Researcher: The target is the general stress protein CsbD from a Gammaproteobacteria bacterium: MSSHPLTVSDWFRLKAYIQQDLAGVTEADLASCDGQREKLVTKLQEIYGITADEAEGAVAYYEQRIAMWYRSRLTGSASLKSRH

The starting binder is a nanobody, numbered sequentially along its chain: EVQLQASGGGLVQAGGSLRLSCAASGRTSSISYMAWFRQAPGKEREFVTAIRLSDGSTSYTDSVKGRFTISRDNAKNTVYLEMNSLKPEDTAVYYCATINLYYLGSSGYPIINVYWGQGTQVTVSS

Co-folded model of the target and the binder:
């Protein structure tokens, strides 16, 4: 796990990315995770029948996108207009 | 692009058996798993079973374990779902699907991509 622990905001962004990309994951599936990363990994294993390592990696992909988003916000006034 | 053609659905009495088949054609080199999902009336689509094409390992949702068997043929682009001891709650549209895992860069973070085929109706009467 990176230096960004899962906050309410991190969970919200993670859900949004997953719902956008992974049509087989329902809102009920995500709600059942209670914002817990470990439950999300297990849920992806159940939904797609993939291995734990593959599910872990898929979650890590979205966490990396969140980390990149935080990095862009830390650049201040150049953030929204230039990060595009 | 991948083309998926599923067949073998129908009406069967409880306790009976059916065999579904799904053939993949087109851009098949990136497929990691071939899988079956199902959607009962008024419910969301759910995972049933998958087979990993690289090593043939299988997984099953708990409600079908011991009753359903996924297999593939020698051509490796066709999978079968043998459904035994069918129950009315197995009534659903069954979808064949491919699951592609794309690994970008050396870090190995996979991106999951699912492609859905046309459904085939399975109806189990009591």
């Amino acid at each position: 796990m990176s230096s960004h622990p899962l906050t309410v905001s991190d969970w919200f962004r993670l859900k949004a990315y997953i719902q956008q990309d992974l049509a087989g994951v329902t809102e009920a599936d995500l709600a059942s995770c209670d914002g817990q990363r470990e439950k999300l990994v297990t849920k992806l294993q159940e939904i797609y029948g993939i291995t734990a390592d593959e599910a872990e990696g898929a979650v890590a992909y979205y966490e990396q996108r969140i980390a990149m988003w935080y990095r862009s916000r830390l650049t201040g006034s150049a953030s929204l207009k230039s990060r595009h | 692009e991948v083309q998926l053609q599923a067949s073998g659905g129908g009406l069967v009495q409880a306790g009976g058996s059916l065999r579904l088949s799904c053939a993949a054609s087109g851009r098949t080199s990136s497929i990691s798993y071939m899988a079956w999902f199902r959607q009962a009336p008024g419910k969301e689509r759910e995972f049933v079973t998958a087979i990993r094409l690289s090593d043939g390992s299988t997984s099953y949702t708990d409600s079908v374990k011991g009753r359903f068997t996924i297999s593939r043929d020698n051509a490796k682009n066709t999978v079968y779902l043998e459904m035994n001891s069918l129950k009315p709650e197995d009534t659903a549209v069954y979808y064949c699907a491919t699951i592609n895992l794309y690994y970008l860069g050396s870090s190995g973070y996979p991106i999951i991509n699912v492609y859905w085929g046309q459904g085939t109706q399975v109806t189990v009467s009591s």

How does it sit?

Modeller: All structures and binding effects here are computed predictions, and none is a measurement. The binder's CDR3 loop lies across a largely helical surface, including target Leu22, Tyr48 and Tyr61. Binder Tyr33 in CDR1 and Arg52 in CDR2 engage target Glu54, while framework residues Phe37 and Phe47 rest against target Tyr48. Each candidate is compared with the baseline, the best design so far.

Researcher: In CDR3, Ile99 contacts target Tyr48 and Tyr103 grazes target Glu54. How does I99V/Y103F compare with the baseline?

Modeller: It falls far short in predicted affinity, with no reliable binding pose. Valine removes a carbon and phenylalanine a hydroxyl, but either loss could be responsible.

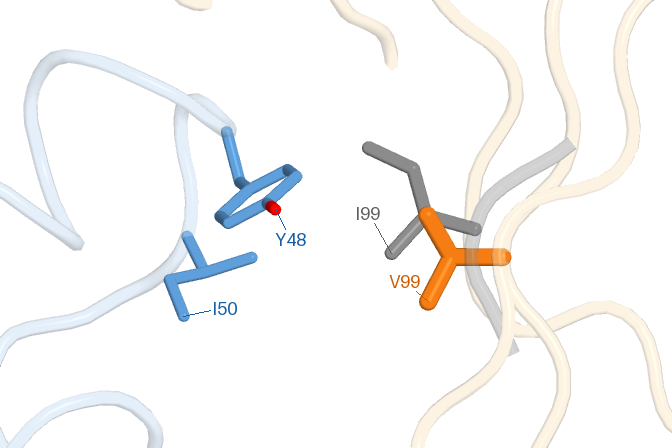
I99V laid onto the earlier pose near target Tyr48 and Ile50, with the old side chain gray, the new one orange and target residues blue. Throughout, dashed lines are the polar contacts of just the one model drawn; the description keeps to bonds found in a majority of the models.

Researcher: Binder Tyr33 touches target Ile50 and hydrogen-bonds to Glu54, Ser59 in CDR2 bonds to the target's Gly49 backbone, and Pro110 in CDR3 rests on target Gly57. What does Y33K/S59D/P110N do to affinity?

Modeller: It reduces predicted affinity. Lys33 bonds to the target's Gly49 backbone instead of Glu54, Asp59 loses its bond, and Asn110 bonds to the backbone of target Glu54 and Gly57. Binder Ile112 also leaves target Tyr48, so the new bonds may not repay the lost packing.

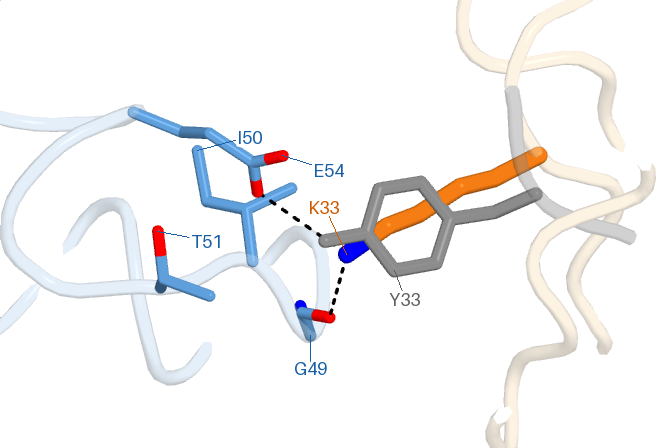
Y33K with target Gly49, Ile50, Thr51 and Glu54.

Researcher: In CDR3, Tyr109 lies against target Ala60, Tyr61 and Gln64, and Val114 against target Tyr48. Does binding get worse or better with Y109N/V114E?

Modeller: Better, the prediction says, and this becomes the baseline. Asn109 keeps target Ala60 and Tyr61. Glu114 reaches target Leu22 and Ala23, and hydrogen-bonds to Tyr48 and the backbone of Ala23 and Gly24. Backbone NH groups suit a carboxylate, a plausible source of the gain, though the two changes come together.

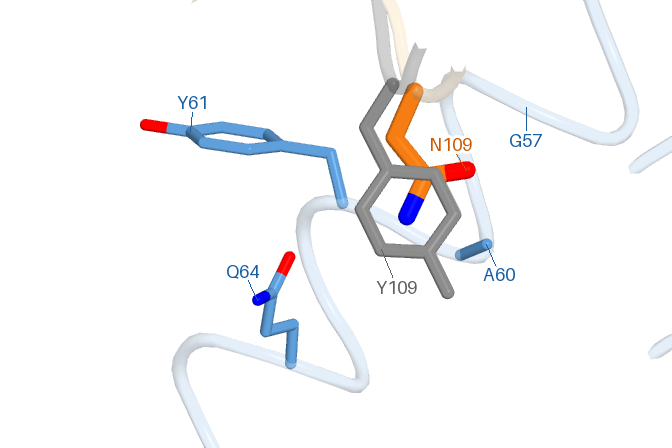
Y109N with target Gly57, Ala60, Tyr61 and Gln64.

Researcher: Binder Ser59 now only brushes target Gly49, Ile99 meets target Tyr48, and Glu114 holds those bonds. Is the interaction reinforced by S59T/I99V/E114G?

Modeller: No, it is predicted to be severely undermined, with no dependable pose. Glycine cannot make the glutamate's side-chain bonds, although the other changes may contribute.

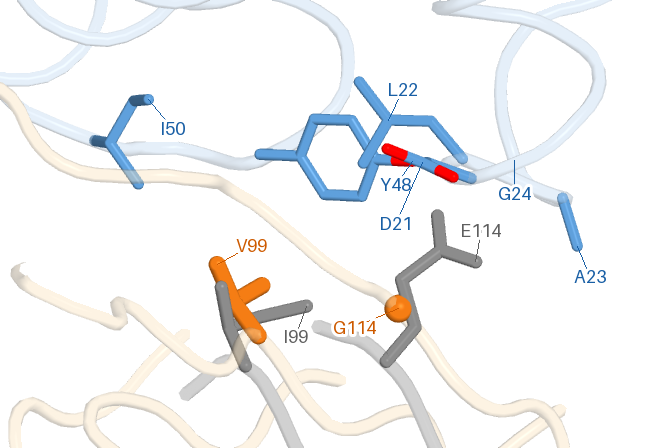
E114G and I99V with target Asp21 through Gly24, Tyr48 and Ile50.

Researcher: Binder Tyr33 still touches target Ile50 and bonds to Glu54. How does Y33R compare?

Modeller: It closely matches the baseline in predicted affinity and is not adopted. Arg33 keeps target Ile50 and forms a salt bridge with Glu54, apparently an even trade for the tyrosine's hydrogen bond.

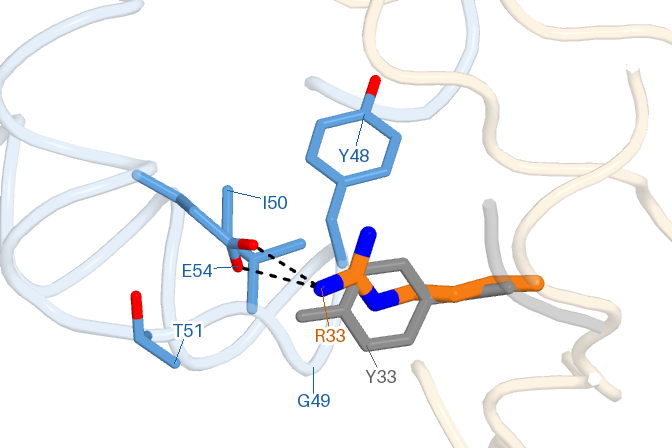
Y33R with target Tyr48 through Thr51 and Glu54.

Researcher: Binder Glu114 bonds to target Tyr48 and the Ala23 and Gly24 backbone. What does E114S do?

Modeller: It sharply reduces predicted affinity. Ser114 hardly reaches target Tyr48, and the binder's framework loses contact with target Thr26 and Ile47. Serine is probably too short to maintain the bonds. This single change shows how much the baseline depends on the glutamate.

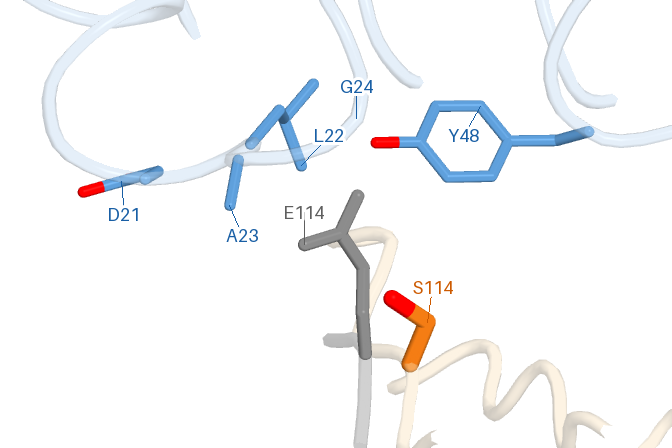
E114S with target Asp21 through Gly24 and Tyr48.

Researcher: Binder Tyr33 meets target Ile50 and Glu54, while Asn109 meets target Ala60 and Tyr61. Is binding worse or better with Y33F/N109W?

Modeller: Much worse, as modelled. Phe33 keeps target Ile50 but has no hydroxyl for Glu54, and Trp109 adds contact with target Gln64. The lost bond or the added bulk could be to blame.

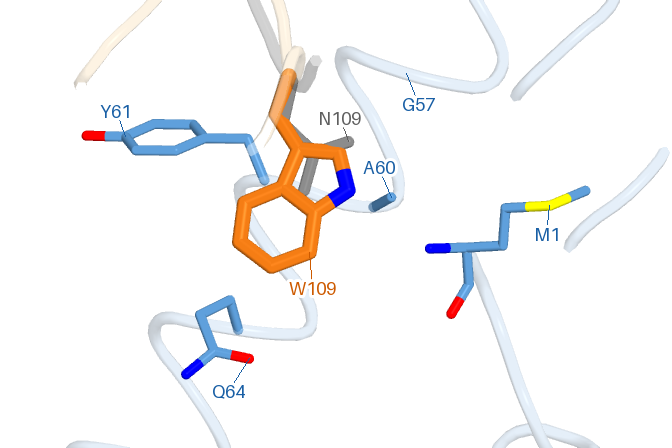
N109W with target Met1, Gly57, Ala60, Tyr61 and Gln64.

Researcher: In CDR3, Leu101 touches target Glu54, and Ile112 sits among target Leu22, Tyr48 and Ala58. Does L101K/I112L reinforce the interaction?

Modeller: No, predicted binding is badly undermined, and no convincing pose emerges. Lysine might seem a natural partner for a glutamate, but it replaces a nonpolar side chain, while leucine branches differently from isoleucine. Their effects cannot be separated.

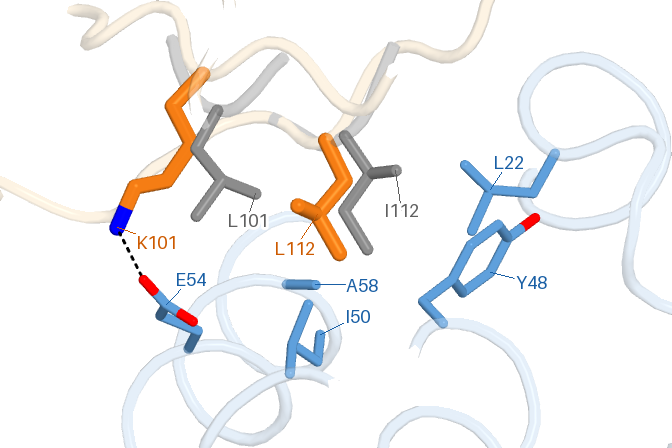
I112L and L101K with target Leu22, Tyr48, Ile50, Glu54 and Ala58.

Researcher: Binder Ile112 occupies that patch of target Leu22, Tyr48 and Ala58. How does I112H compare?

Modeller: It falls well short in the prediction, again without a trustworthy pose. A flat, polar ring probably fits poorly where a branched hydrocarbon nestles against nonpolar surfaces.

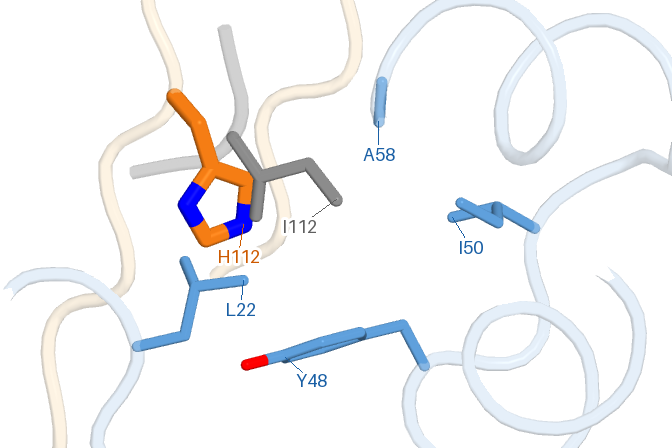
I112H laid onto the earlier pose, with target Leu22, Tyr48, Ile50 and Ala58.

Researcher: Next door, binder Ile111 leans on target Tyr61. What does I111W do to affinity?

Modeller: It greatly lowers predicted affinity. Trp111 still touches target Tyr61, but binder Glu44 loses target Thr26 and binder Phe47 loses target Ile47. The large ring may shift how the whole nanobody sits.

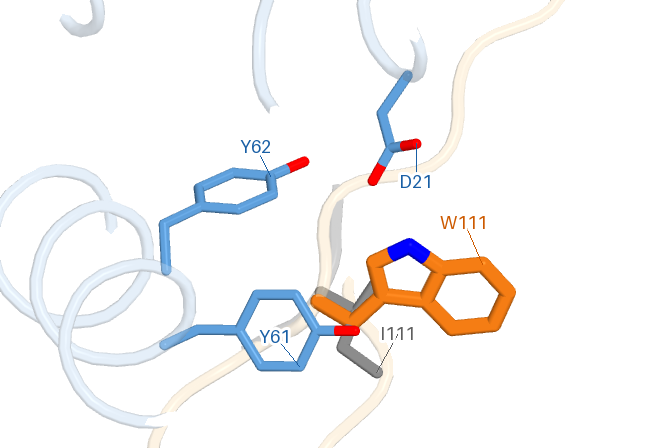
I111W with target Asp21, Tyr61 and Tyr62.

Researcher: At that same contact with target Tyr61, is binding worse or better with I111L?

Modeller: Worse, by prediction. Leu111 retains target Tyr61, so the contacts offer no explanation. Isoleucine branches at the beta carbon, next to the backbone, and that may help hold the loop's shape.

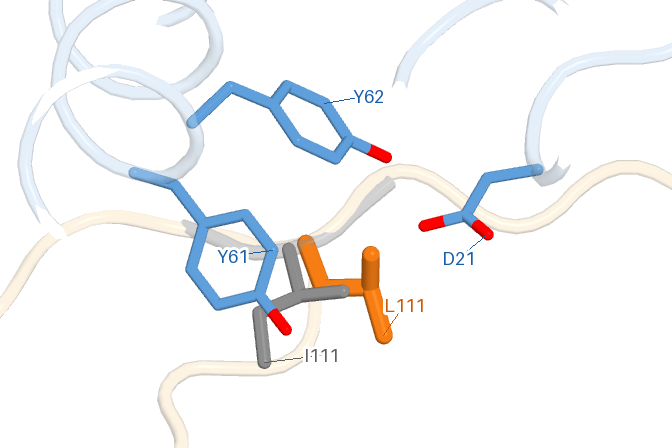
I111L with target Asp21, Tyr61 and Tyr62.

Researcher: Returning to binder Tyr33, beside target Ile50 and Glu54, does Y33D reinforce the interaction?

Modeller: No, it is expected to weaken it drastically, and no reliable pose is found. Aspartate would put a negative charge near target Glu54. Repulsion would fit with the positive arginine being tolerated here.

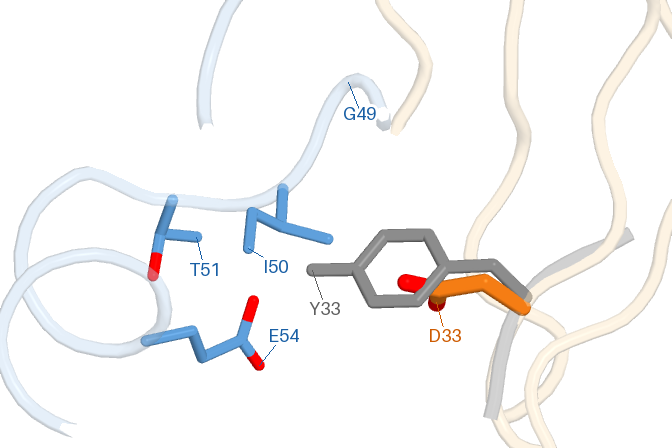
Y33D laid onto the earlier pose, with target Gly49, Ile50, Thr51 and Glu54.

Researcher: Binder Pro110 now rests against target Glu54 and Gly57. How does P110L compare?

Modeller: It outperforms the baseline in predicted affinity and replaces it. Leu110 adds target Ala58 and a backbone-to-backbone hydrogen bond with Gly57, while binder Leu104 gains target Tyr61. Leucine has the backbone NH that proline lacks, and its side chain probably covers more of the helix where glycine leaves room.

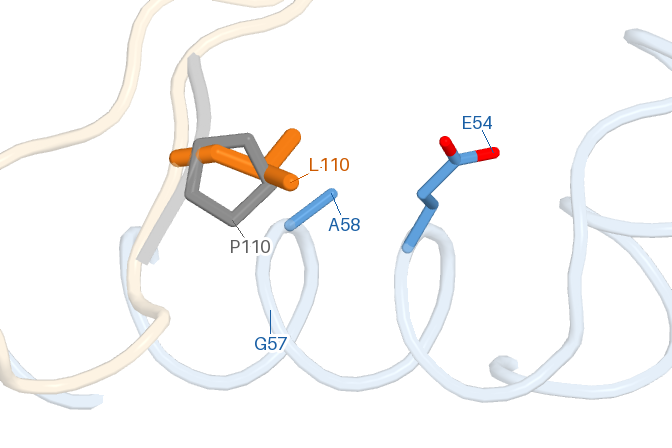
P110L with target Glu54, Gly57 and Ala58.

Researcher: Binder Tyr33 bonds to target Glu54, and Glu114 to target Ala23, Gly24 and Tyr48. What does Y33V/E114Y do?

Modeller: It reduces predicted affinity steeply, leaving no credible pose. Both sets of bonds are at stake. Losing the glutamate could be enough, judging by E114S, but the valine's share is unknown.

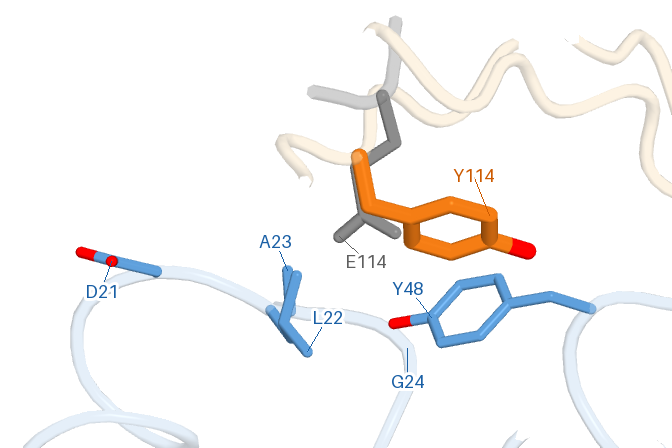
E114Y with target Asp21 through Gly24 and Tyr48.

Researcher: Binder Leu110 covers target Glu54, Gly57 and Ala58. Is binding worse or better with L110A?

Modeller: The prediction is worse. Ala110 keeps the backbone bond and contact with target Gly57 but loses Glu54 and Ala58. That suggests leucine's side chain contributes something beyond the backbone bond.

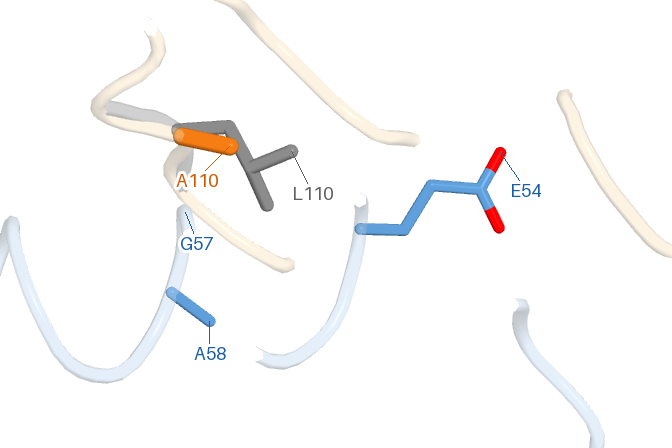
L110A with target Glu54, Gly57 and Ala58.

Researcher: Binder Tyr33 meets target Ile50 and Glu54, Ala50 in CDR2 has no lasting contact, and Gly108 in CDR3 skims target Gly57. Does Y33I/A50V/G108R reinforce the interaction?

Modeller: Yes, it is predicted to, and all three changes enter the baseline. Binder Val50 now contacts target Tyr48, while Ile33 and Arg108 touch the target only lightly. Binder Glu44 gains bonds to the backbone of target Glu27 and Ala28, and binder Leu101 moves from target Glu54 to Ile50. This repacking may explain the gain, though no single change can be credited. Evidently the bond from Tyr33 is dispensable in this combination.

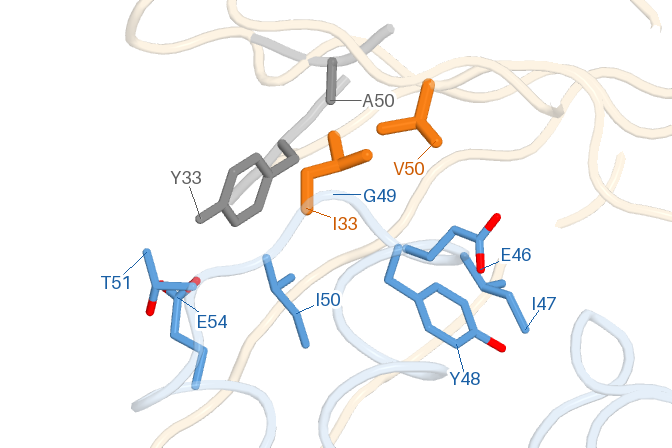
Y33I and A50V with target Glu46 through Thr51 and Glu54.

Researcher: Binder Glu114 still bonds to target Ala23, Gly24 and Tyr48. How does E114R compare?

Modeller: It falls far short in predicted binding, with no dependable pose. Arginine is long enough, but it donates hydrogen bonds where the target's backbone appears to need an acceptor.

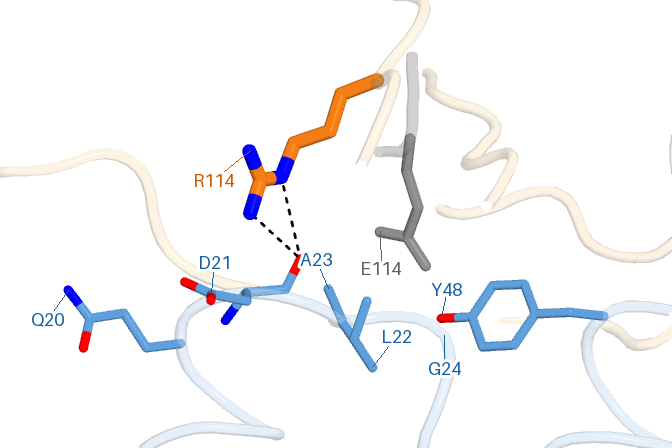
E114R with target Gln20 through Gly24 and Tyr48.

Researcher: Binder Ile111 remains against target Tyr61. What does I111V do?

Modeller: It leaves predicted affinity about the same, so the baseline stays. Val111 keeps target Tyr61. Valine shares isoleucine's beta branch, which may be why it is tolerated where leucine and tryptophan are not.

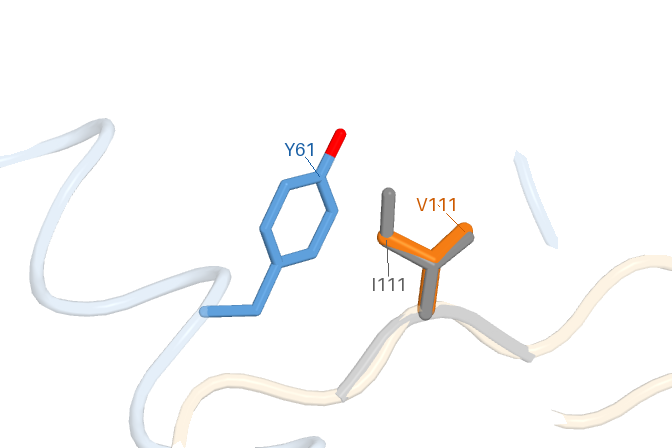
I111V with target Tyr61.

Researcher: Ser32 in CDR1 has no steady contact, and Ile111 touches target Tyr61. Is binding worse or better with S32D/I111V?

Modeller: Better, as computed, and both changes are kept. Val111 holds target Tyr61, and Asp32 has no steady contact either. Binder Val50, Ser59 and Leu101 gain contact with target Gly49, Glu46 and Glu54, respectively. Since I111V alone is neutral, the gain probably comes from S32D or the pairing, by an indirect route that the contacts don't reveal.

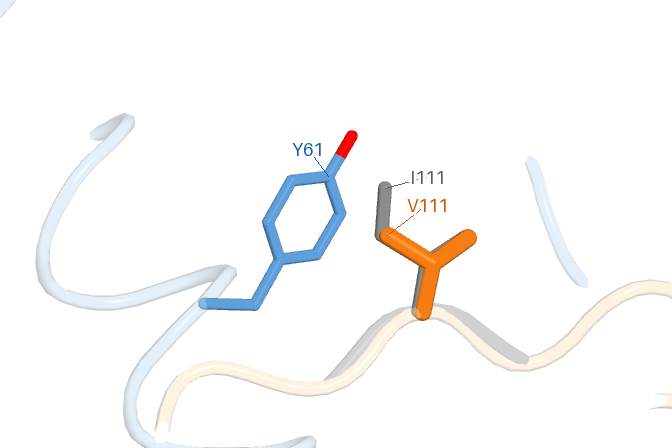
I111V with target Tyr61.

Researcher: Which design is best overall?

Modeller: That last candidate, which carries S32D/Y33I/A50V/G108R/Y109N/P110L/I111V/V114E. It is predicted to bind far better than the start, with a confidently modelled interface. Its sequence is: EVQLQASGGGLVQAGGSLRLSCAASGRTSSIDIMAWFRQAPGKEREFVTVIRLSDGSTSYTDSVKGRFTISRDNAKNTVYLEMNSLKPEDTAVYYCATINLYYLGSSRNLVINEYWGQGTQVTVSS

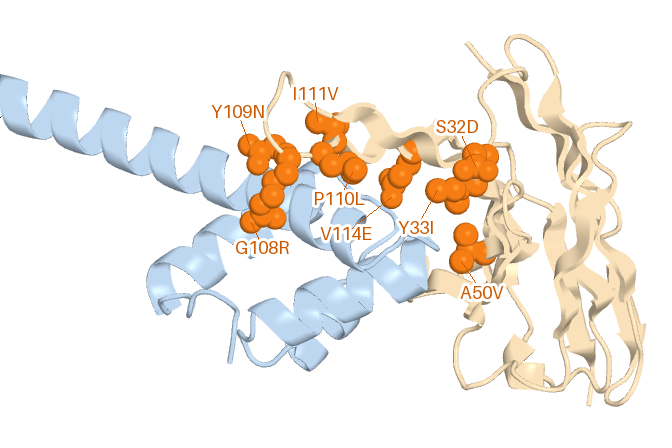
The final complex, with the target pale blue, the binder pale orange and side chains that differ from the start as orange spheres.

Researcher: What does this target want from a binder?

Modeller: The predictions favor a closely fitted CDR3. Glutamate at binder position 114 accepts hydrogen bonds from target Tyr48 and the Ala23 and Gly24 backbone. Isoleucine at 112 fills the patch formed by target Leu22, Tyr48 and Ala58. Position 111 suits a beta-branched valine or isoleucine against target Tyr61, and 110 suits leucine, which offers both packing and a backbone bond at target Gly57.

Around that core, binder Ile99 and Val50 cover target Tyr48, binder Arg52 pairs with target Glu54, and the framework meets target Thr26 and Ile47, though these roles are not tested individually.

The predictions argue against serine or arginine at binder position 114, histidine at 112, leucine or tryptophan at 111, and trimming 110 to alanine. Position 33 is more adaptable, but aspartate there, near target Glu54, is strongly disfavored.